# Designing a minibinder against a dual OB-containing domain protein

The target is a dual OB-containing domain-containing protein from Chloroflexota.

Target sequence: MTDLLLLAMSRLPGGGVSIAGMTTEPDPITGLRWVRPITHKALTLEDLRYVDGTLPRLGDVLALELGEAMPEPPYIENVMVQQGFAPTQRIRSLSAAKRLPFFNTHLDPAPEEILRSSRSRSLCLVKPDDMVATFAVDEETGVYEARLVVHIGRLHSSDQGVLVTDLYWRAWGRQLLGDEPFAEFDAAALREQAGDLFVVIGLNRKGAPVVVGVHPAQSSTVELDEDAL

Starting binder sequence: MSIREIERALAELRVISKHLRSIREALRDELEALKKSGGNGASAKDLKRLRYELYQLSKDVDEMKEALEEERDRQRR

Backbone model:
Amino acid sequence: MTDLLLLAMSRLPGGGVSIAGMTTEPDPITGLRWVRPITHKALTLEDLRYVDGTLPRLGDVLALELGEAMPEPPYIENVMVQQGFAPTQRIRSLSAAKRLPFFNTHLDPAPEEILRSSRSRSLCLVKPDDMVATFAVDEETGVYEARLVVHIGRLHSSDQGVLVTDLYWRAWGRQLLGDEPFAEFDAAALREQAGDLFVVIGLNRKGAPVVVGVHPAQSSTVELDEDAL
Amino acid sequence: MSIREIERALAELRVISKHLRSIREALRDELEALKKSGGNGASAKDLKRLRYELYQLSKDVDEMKEALEEERDRQRR
Repeated sequence: MTDLLLLAMSRLPGGGVSIAGMTTEPDPITGLRWVRPITHKALTLEDLRYVDGTLPRLGDVLALELGEAMPEPPYIENVMVQQGFAPTQRIRSLSAAKRLPFFNTHLDPAPEEILRSSRSRSLCLVKPDDMVATFAVDEETGVYEARLVVHIGRLHSSDQGVLVTDLYWRAWGRQLLGDEPFAEFDAAALREQAGDLFVVIGLNRKGAPVVVGVHPAQSSTVELDEDAL
Repeated sequence: MSIREIERALAELRVISKHLRSIREALRDELEALKKSGGNGASAKDLKRLRYELYQLSKDVDEMKEALEEERDRQRR
């Protein structure tokens, strides 16, 4: 059994859920605490649901039975869950008092170098210098997207921003959007709504950045609906 | 398309992106000012609509830049 601090819980293209987080000890092969627990089929919210009927939130610590490393670049952190994914239980959660020290201790110093290569890692933890959040529904396709324009030192996203796949952030943004096709929030508005933010940036299969986890000061009360993913 | 032509097109798209960013910021500021003054719903609706359209245009420009960057990187191999 391995303790995993859940730092990303994100929507996959085509459906399903992926998770990622940090273990207590580095993997002896990769040297990384980052792990992407995988199964042969994409995970669902029901696979992740706790025995008490609640869903995991970012900052929860999960007990997982991890097996074979299954690196598939850029996802060198992939590890198979032994005997399939079974319902787990929240062992504990990252407390409010420990949140800021944990994130500040584990910030990656050069995310643009880490993620550019796609050879060494596919995940990093950052605190953006400035952010703009957008939430939009394309009126022609009906497709909902959440994006973050982020600036981190010399790393600058495009003007439309990096796609956000974090499930809770997407759900929160969808609620904020209501019936409108577009909403935009600058850094001051985000701080008012969600406090200071820490962000997990990952790579998609093309090696492009995606925000897979957003860590506000307080967890949102929004609930996830698997039918609405 | 040569690498030099791609670089020129990217430079032009970066200028367009700068203008789009400036316009989007101005419209955001105008909408906030309208809300503070108690502006009518029709004017706010028009501004919100325009902001959505500019967001879509910015997305299109970013997709064009990405496609050109991918072609440039392919040719450099």

None of these binders has been made or tested, so every structure and binding effect is a prediction.

1. The first variant is R49N/R51K/D62L. Binder R49 forms a salt bridge with target E139, R51 pairs with E184 and rests on F182, and D62 hydrogen-bonds to S158 and the Q160 backbone. Is predicted binding impaired? Yes, severely. No reliable bound arrangement emerges, so the blame cannot be divided among the substitutions.

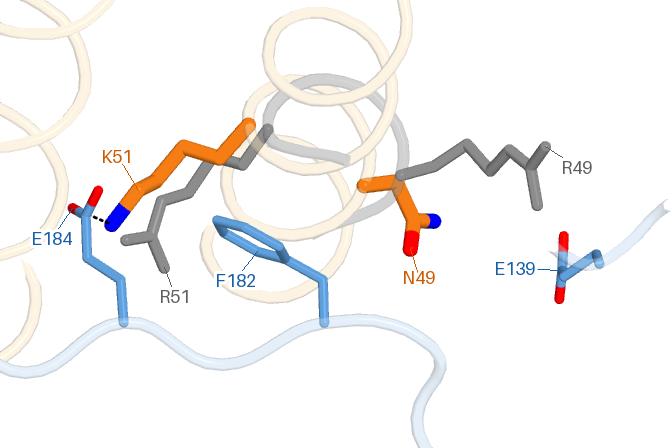
R51K and R49N near target E139, F182 and E184, with old side chains gray, new ones orange and target residues blue. Here and below, any dashes link polar atoms that lie close in one sampled model; only those that persist from model to model count as bonds in the text.

2. R21N/Y55F changes an arginine paired with target D159 and a tyrosine lying on target T134, A136 and F182. Would this variant bind less well than the starting design? Yes, less well, the prediction says. F55 keeps the ring's contacts, while N21 touches D159 without a salt bridge. The lost charge pair is a plausible cause, though it is not isolated.

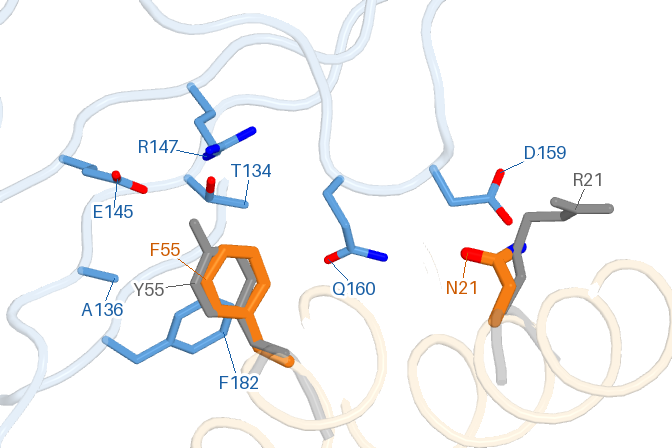
Y55F and R21N near target T134, A136, D159 and F182.

3. In Q56M/K59S/D62Q, the original Q56 grazes target D138, K59 pairs with E145 and touches Q160, and D62 hydrogen-bonds to S158 and Q160. How is the computed favourability of binding affected? It goes up, making this the best design so far. M56 settles against D138 and Q62 against Q160, while binder R24, Y52 and Y55 gain hydrogen bonds. Better packing and less negative charge near target D159 may outweigh the lost bonds, although removing that charge was not enough in the first variant.

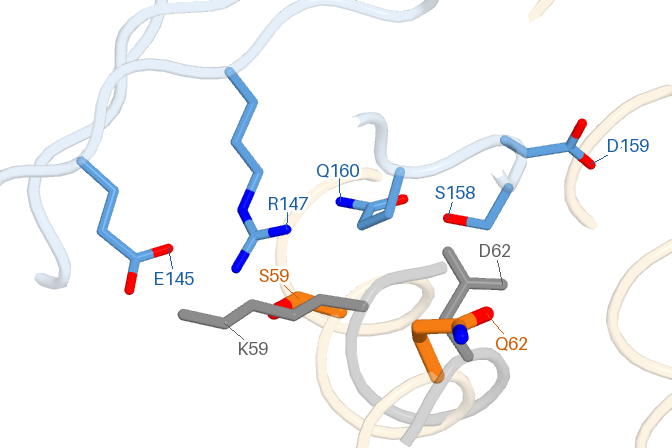
D62Q and K59S near target E145, S158, D159 and Q160.

4. R28A/Y52W/Q62H replaces an arginine paired with target E184 and a glutamine against target Q160. It also replaces Y52, which hydrogen-bonds to the target backbone at V137 and E139 and nestles against E139, P181 and F182. Might this variant bind more poorly? Yes, much poorer binding is expected, with no dependable placement. Tryptophan may be too bulky for the tyrosine's niche, but the other substitutions could also be responsible.

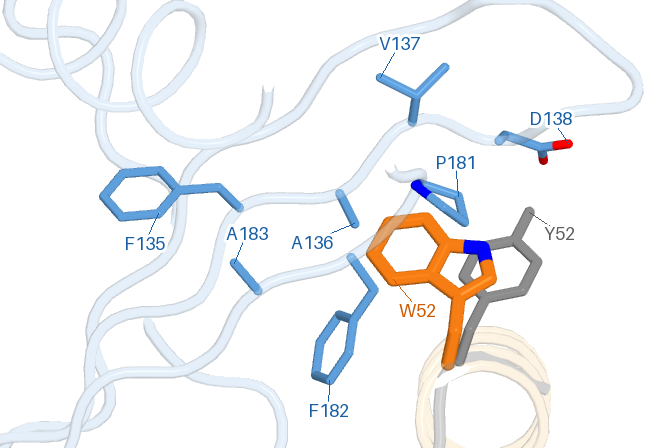
Y52W laid onto the earlier design's pose, near target V137, P181 and F182.

5. R28A/R51L/Y55H removes arginines that pair with target E184, and a tyrosine that hydrogen-bonds to target T134 and also covers A136, Q160 and F182. Is modelled binding impaired? Yes, greatly, and the binder's position becomes uncertain. Alanine and leucine cannot complement E184's charge, and histidine probably covers the tyrosine's patch less well.

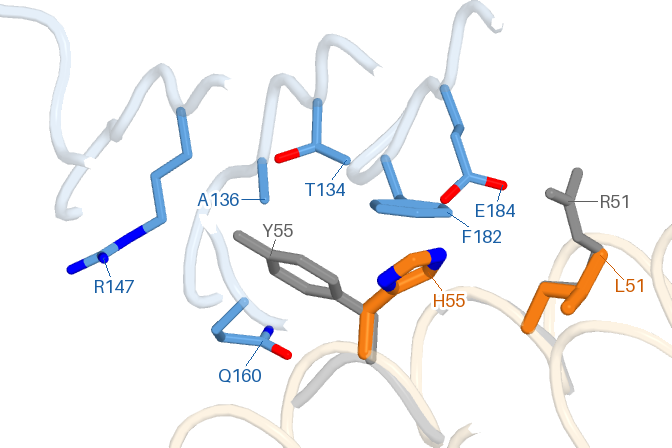
Y55H and R51L laid onto the earlier design's pose, near target T134, F182 and E184.

6. R24Q/Y55E changes the same tyrosine along with R24, which hydrogen-bonds to target Q160 and pairs with E184. Would it bind less well than the best design so far? Yes, it is predicted to bind far less well. There is no trustworthy complex to inspect, but losing both a positive charge and a ring while adding an acid probably suits this acidic site poorly.

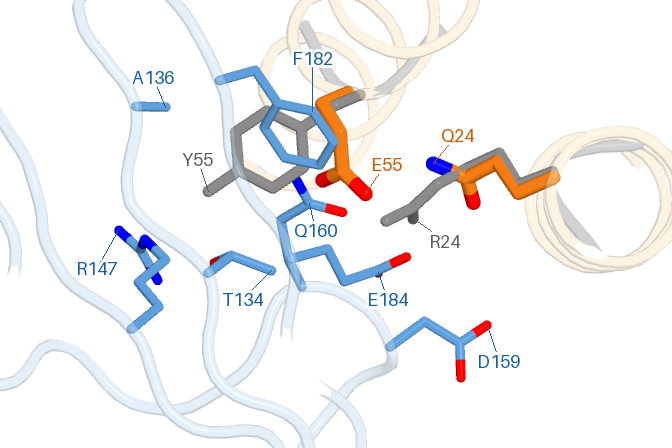
Y55E and R24Q laid onto the earlier design's pose, near target A136, Q160, F182 and E184.

7. R21A/Y52F trims the arginine paired with target D159 and removes the hydroxyl through which Y52 bonds to the target backbone. What happens to the computed favourability of binding? It drops sharply, leaving no well-defined binding mode. Neither new side chain can make the old polar contacts, and either loss might explain the drop.

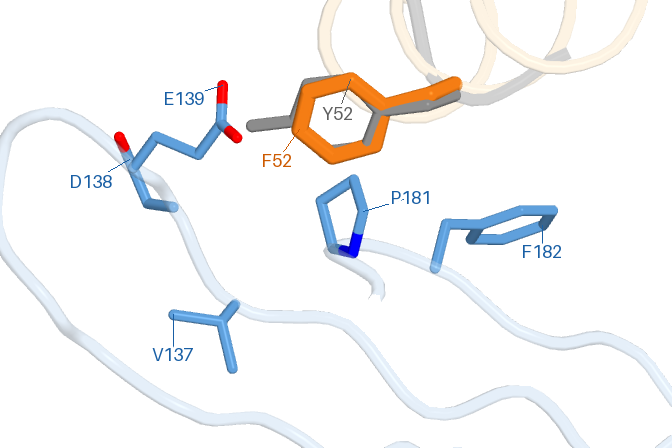
Y52F near target V137, E139, P181 and F182.

8. K18R/S58G alters a lysine with no lasting target contact and a serine that just brushes target Q160. Might this variant be expected to bind more poorly? No; it should bind better, and both substitutions are kept. R18 only grazes target D159, and G58 still brushes Q160. Elsewhere, binder R21 reaches target V149, R24 trades its Q160 hydrogen bond for packing against F182, and R28 pairs with D186. A small resettling of the helices may be behind the gain.

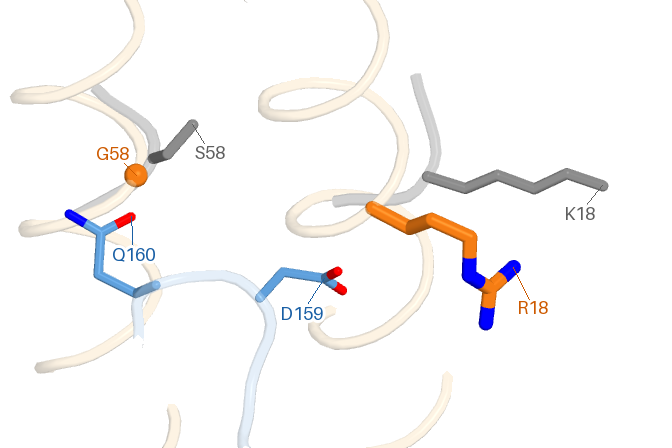
S58G and K18R near target D159 and Q160.

9. In S17M/S43E, the first serine lightly touches target D159 and the second has no regular partner. Is predicted binding impaired? No, it is roughly preserved, but the variant is not adopted. M17 lies against target D159 and Q160 while binder R21 leaves target V149, so gain and loss may cancel.

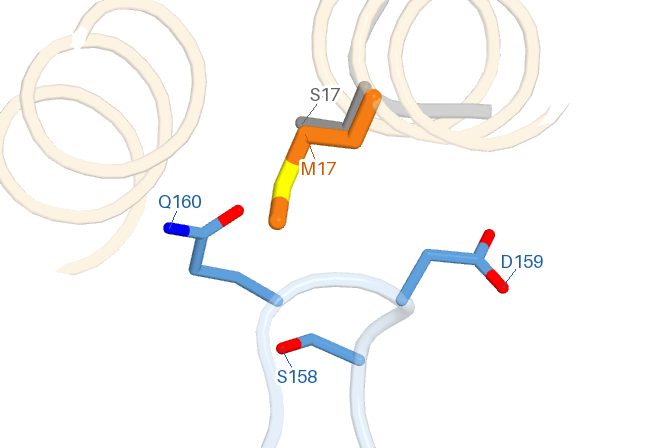
S17M near target S158, D159 and Q160.

10. E32R/S43E/K65L changes two residues without steady partners and a lysine that skims target S158. Would this variant bind less well? No, it is predicted to bind better, and it becomes the best design so far. R32 forms a salt bridge with target D186, and binder R28 shifts from D186 to E184. Since E43 and L65 make no lasting contact, the charge reversal is the likeliest contributor, though it is never tried alone.

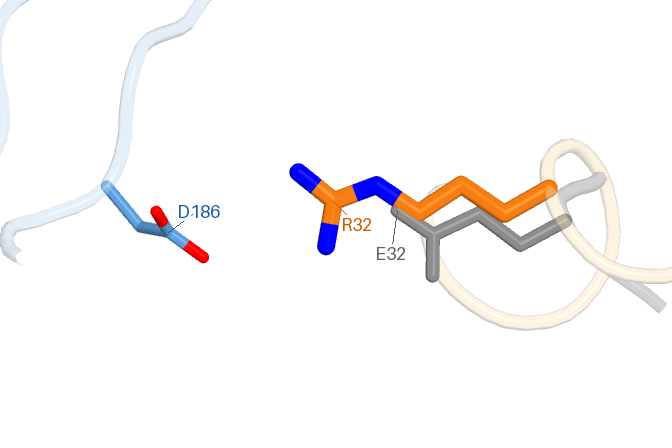
E32R beside target D186.

11. R51H/Y52E replaces the arginine on target F182 and E184, and the tyrosine bonded to the target backbone. How is the computed favourability of binding affected? It falls steeply, and the binder cannot be placed reliably. Histidine is shorter and mostly neutral, while glutamate would probably be repelled by target D138 and E139.

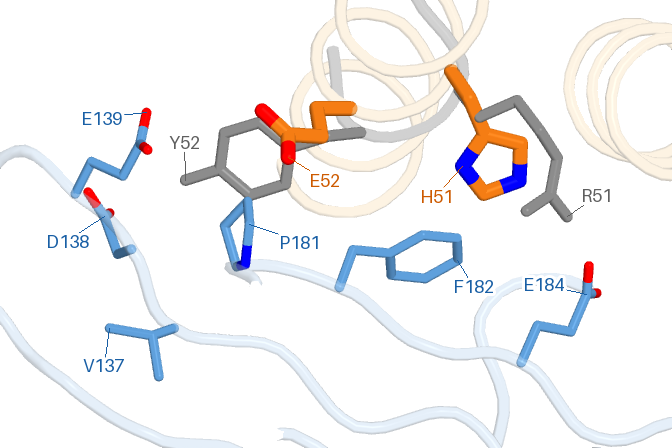
Y52E and R51H laid onto the earlier design's pose, near target D138, E139, F182 and E184.

12. In S17D/R49I/S59G, the original S17 brushes target D159 and Q160, R49 pairs with E139, and S59 hydrogen-bonds to Q160. Might poorer binding be expected? Yes, far poorer, with no convincing complex. An added acid near D159, the lost salt bridge and a helix-loosening glycine could each contribute.

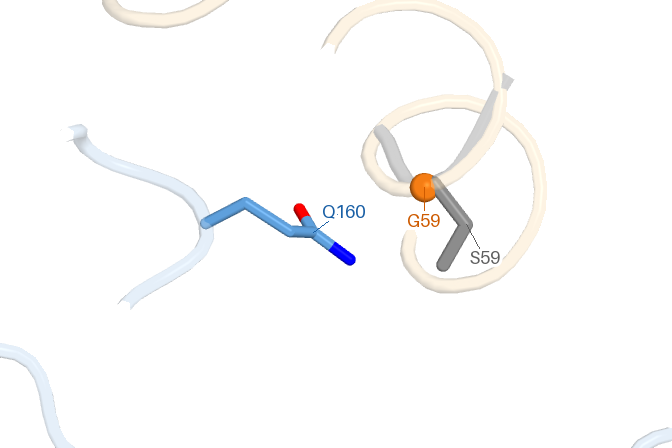
S59G laid onto the earlier design's pose, beside target Q160.

13. R18H/Y52N changes an arginine now resting on target D159 and the backbone-bonded tyrosine. Is modelled binding impaired? Yes, heavily. H18 still touches D159 and N52 still meets target P181 and F182, but the hydrogen bonds to V137 and E139 vanish, as do the salt bridges of binder R49 and R51. This suggests that tyrosine's reach helps seat the whole stretch of helix.

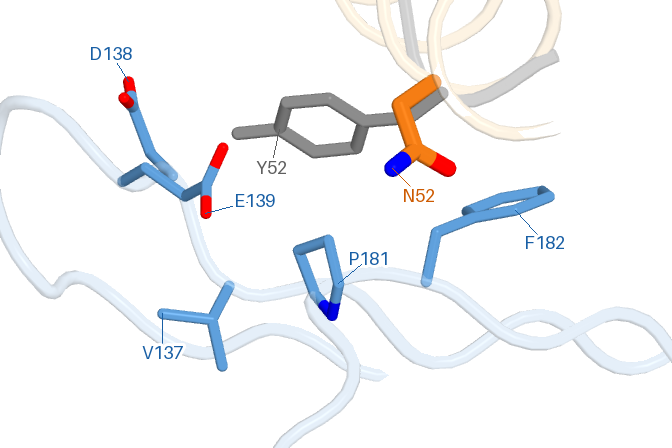
Y52N near target V137, E139, P181 and F182.

14. A9L/E70D alters an alanine outside the interface and a glutamate that both leans on and pairs with target K206. Would it bind less well? No, about as well in the prediction, and it is not carried forward. D70 loses the packing but keeps the salt bridge, so length seems to matter little here.

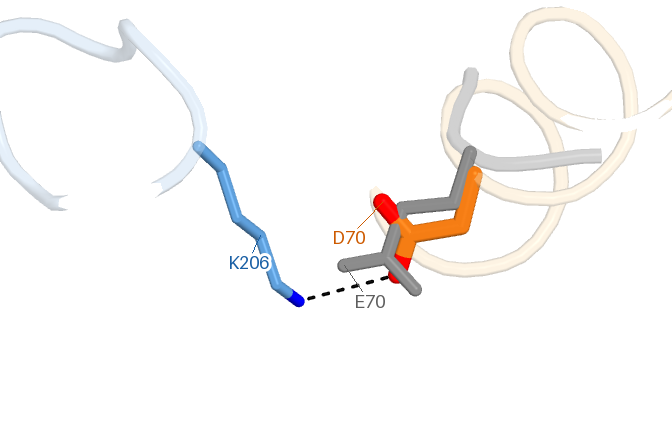
E70D beside target K206.

15. In R21V/Y55F/Q62L, the original R21 touches target V149 and pairs with D159, Y55 covers the patch around A136, and Q62 hydrogen-bonds to S158 and touches Q160. What happens to the computed favourability of binding? It goes down. F55 keeps the tyrosine's contacts, but V21 loses the salt bridge and V149, L62 loses the hydrogen bond, and binder R18 leaves D159. Those losses seem likelier causes than the missing hydroxyl.

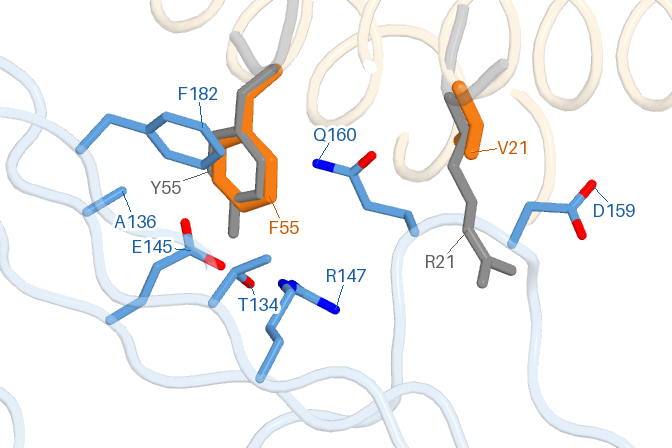
Y55F and R21V near target T134, A136, D159 and F182.

16. M1L/E63T changes two residues that make no persistent target contact. Might this variant be expected to bind more poorly? No; binding should be similar, and neither substitution is kept. The new residues also stay clear of the target. Binder R28 loses its salt bridge to target E184, and the contacts do not show why this costs so little.

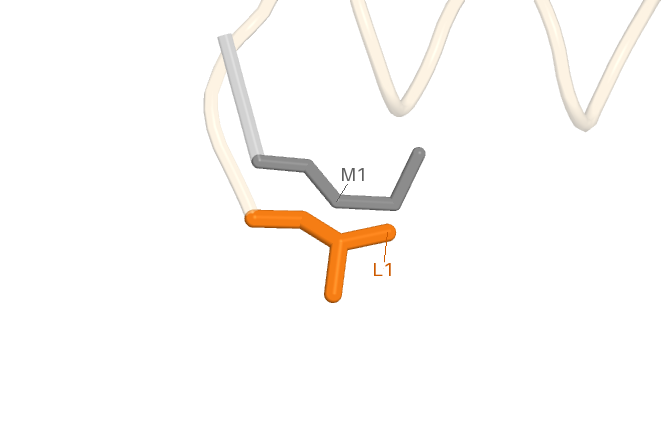
M1L, with no target residue close enough to draw.

The best design overall is variant 10, which carries K18R/E32R/S43E/Q56M/S58G/K59S/D62Q/K65L and is predicted to bind far better than the start.

Final binder sequence: MSIREIERALAELRVISRHLRSIREALRDELRALKKSGGNGAEAKDLKRLRYELYMLGSDVQEMLEALEEERDRQRR

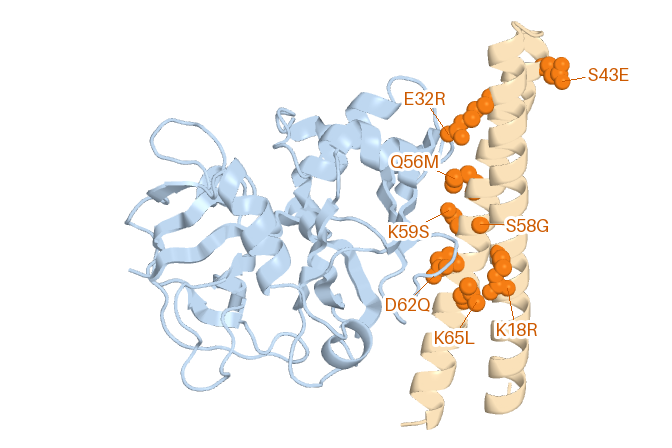
The final complex, with the target pale blue, the binder pale orange and side chains that differ from the start as orange spheres.

The predictions favor a binder that meets this acidic surface with arginines: R18 and R21 at target D159, R24, R28 and R51 at E184, R32 at D186, and R49 at E139. The exception is binder position 70, where either acid pairs with target K206.

They also favor aromatic rings around target F182. Binder position 52 appears to need tyrosine, whose hydroxyl reaches the target backbone; every variant replacing it fares far worse, although each carries other substitutions. Position 55 suits a ring lying across target T134 and A136, with tyrosine the best supported. Nearby, the favored design puts M56 against target D138, small residues at 58 and 59 beside Q160, and Q62 within hydrogen-bonding reach of S158.

The predictions argue against stripping the arginines, replacing either tyrosine with an acid, or adding negative charge opposite the target's acidic loops.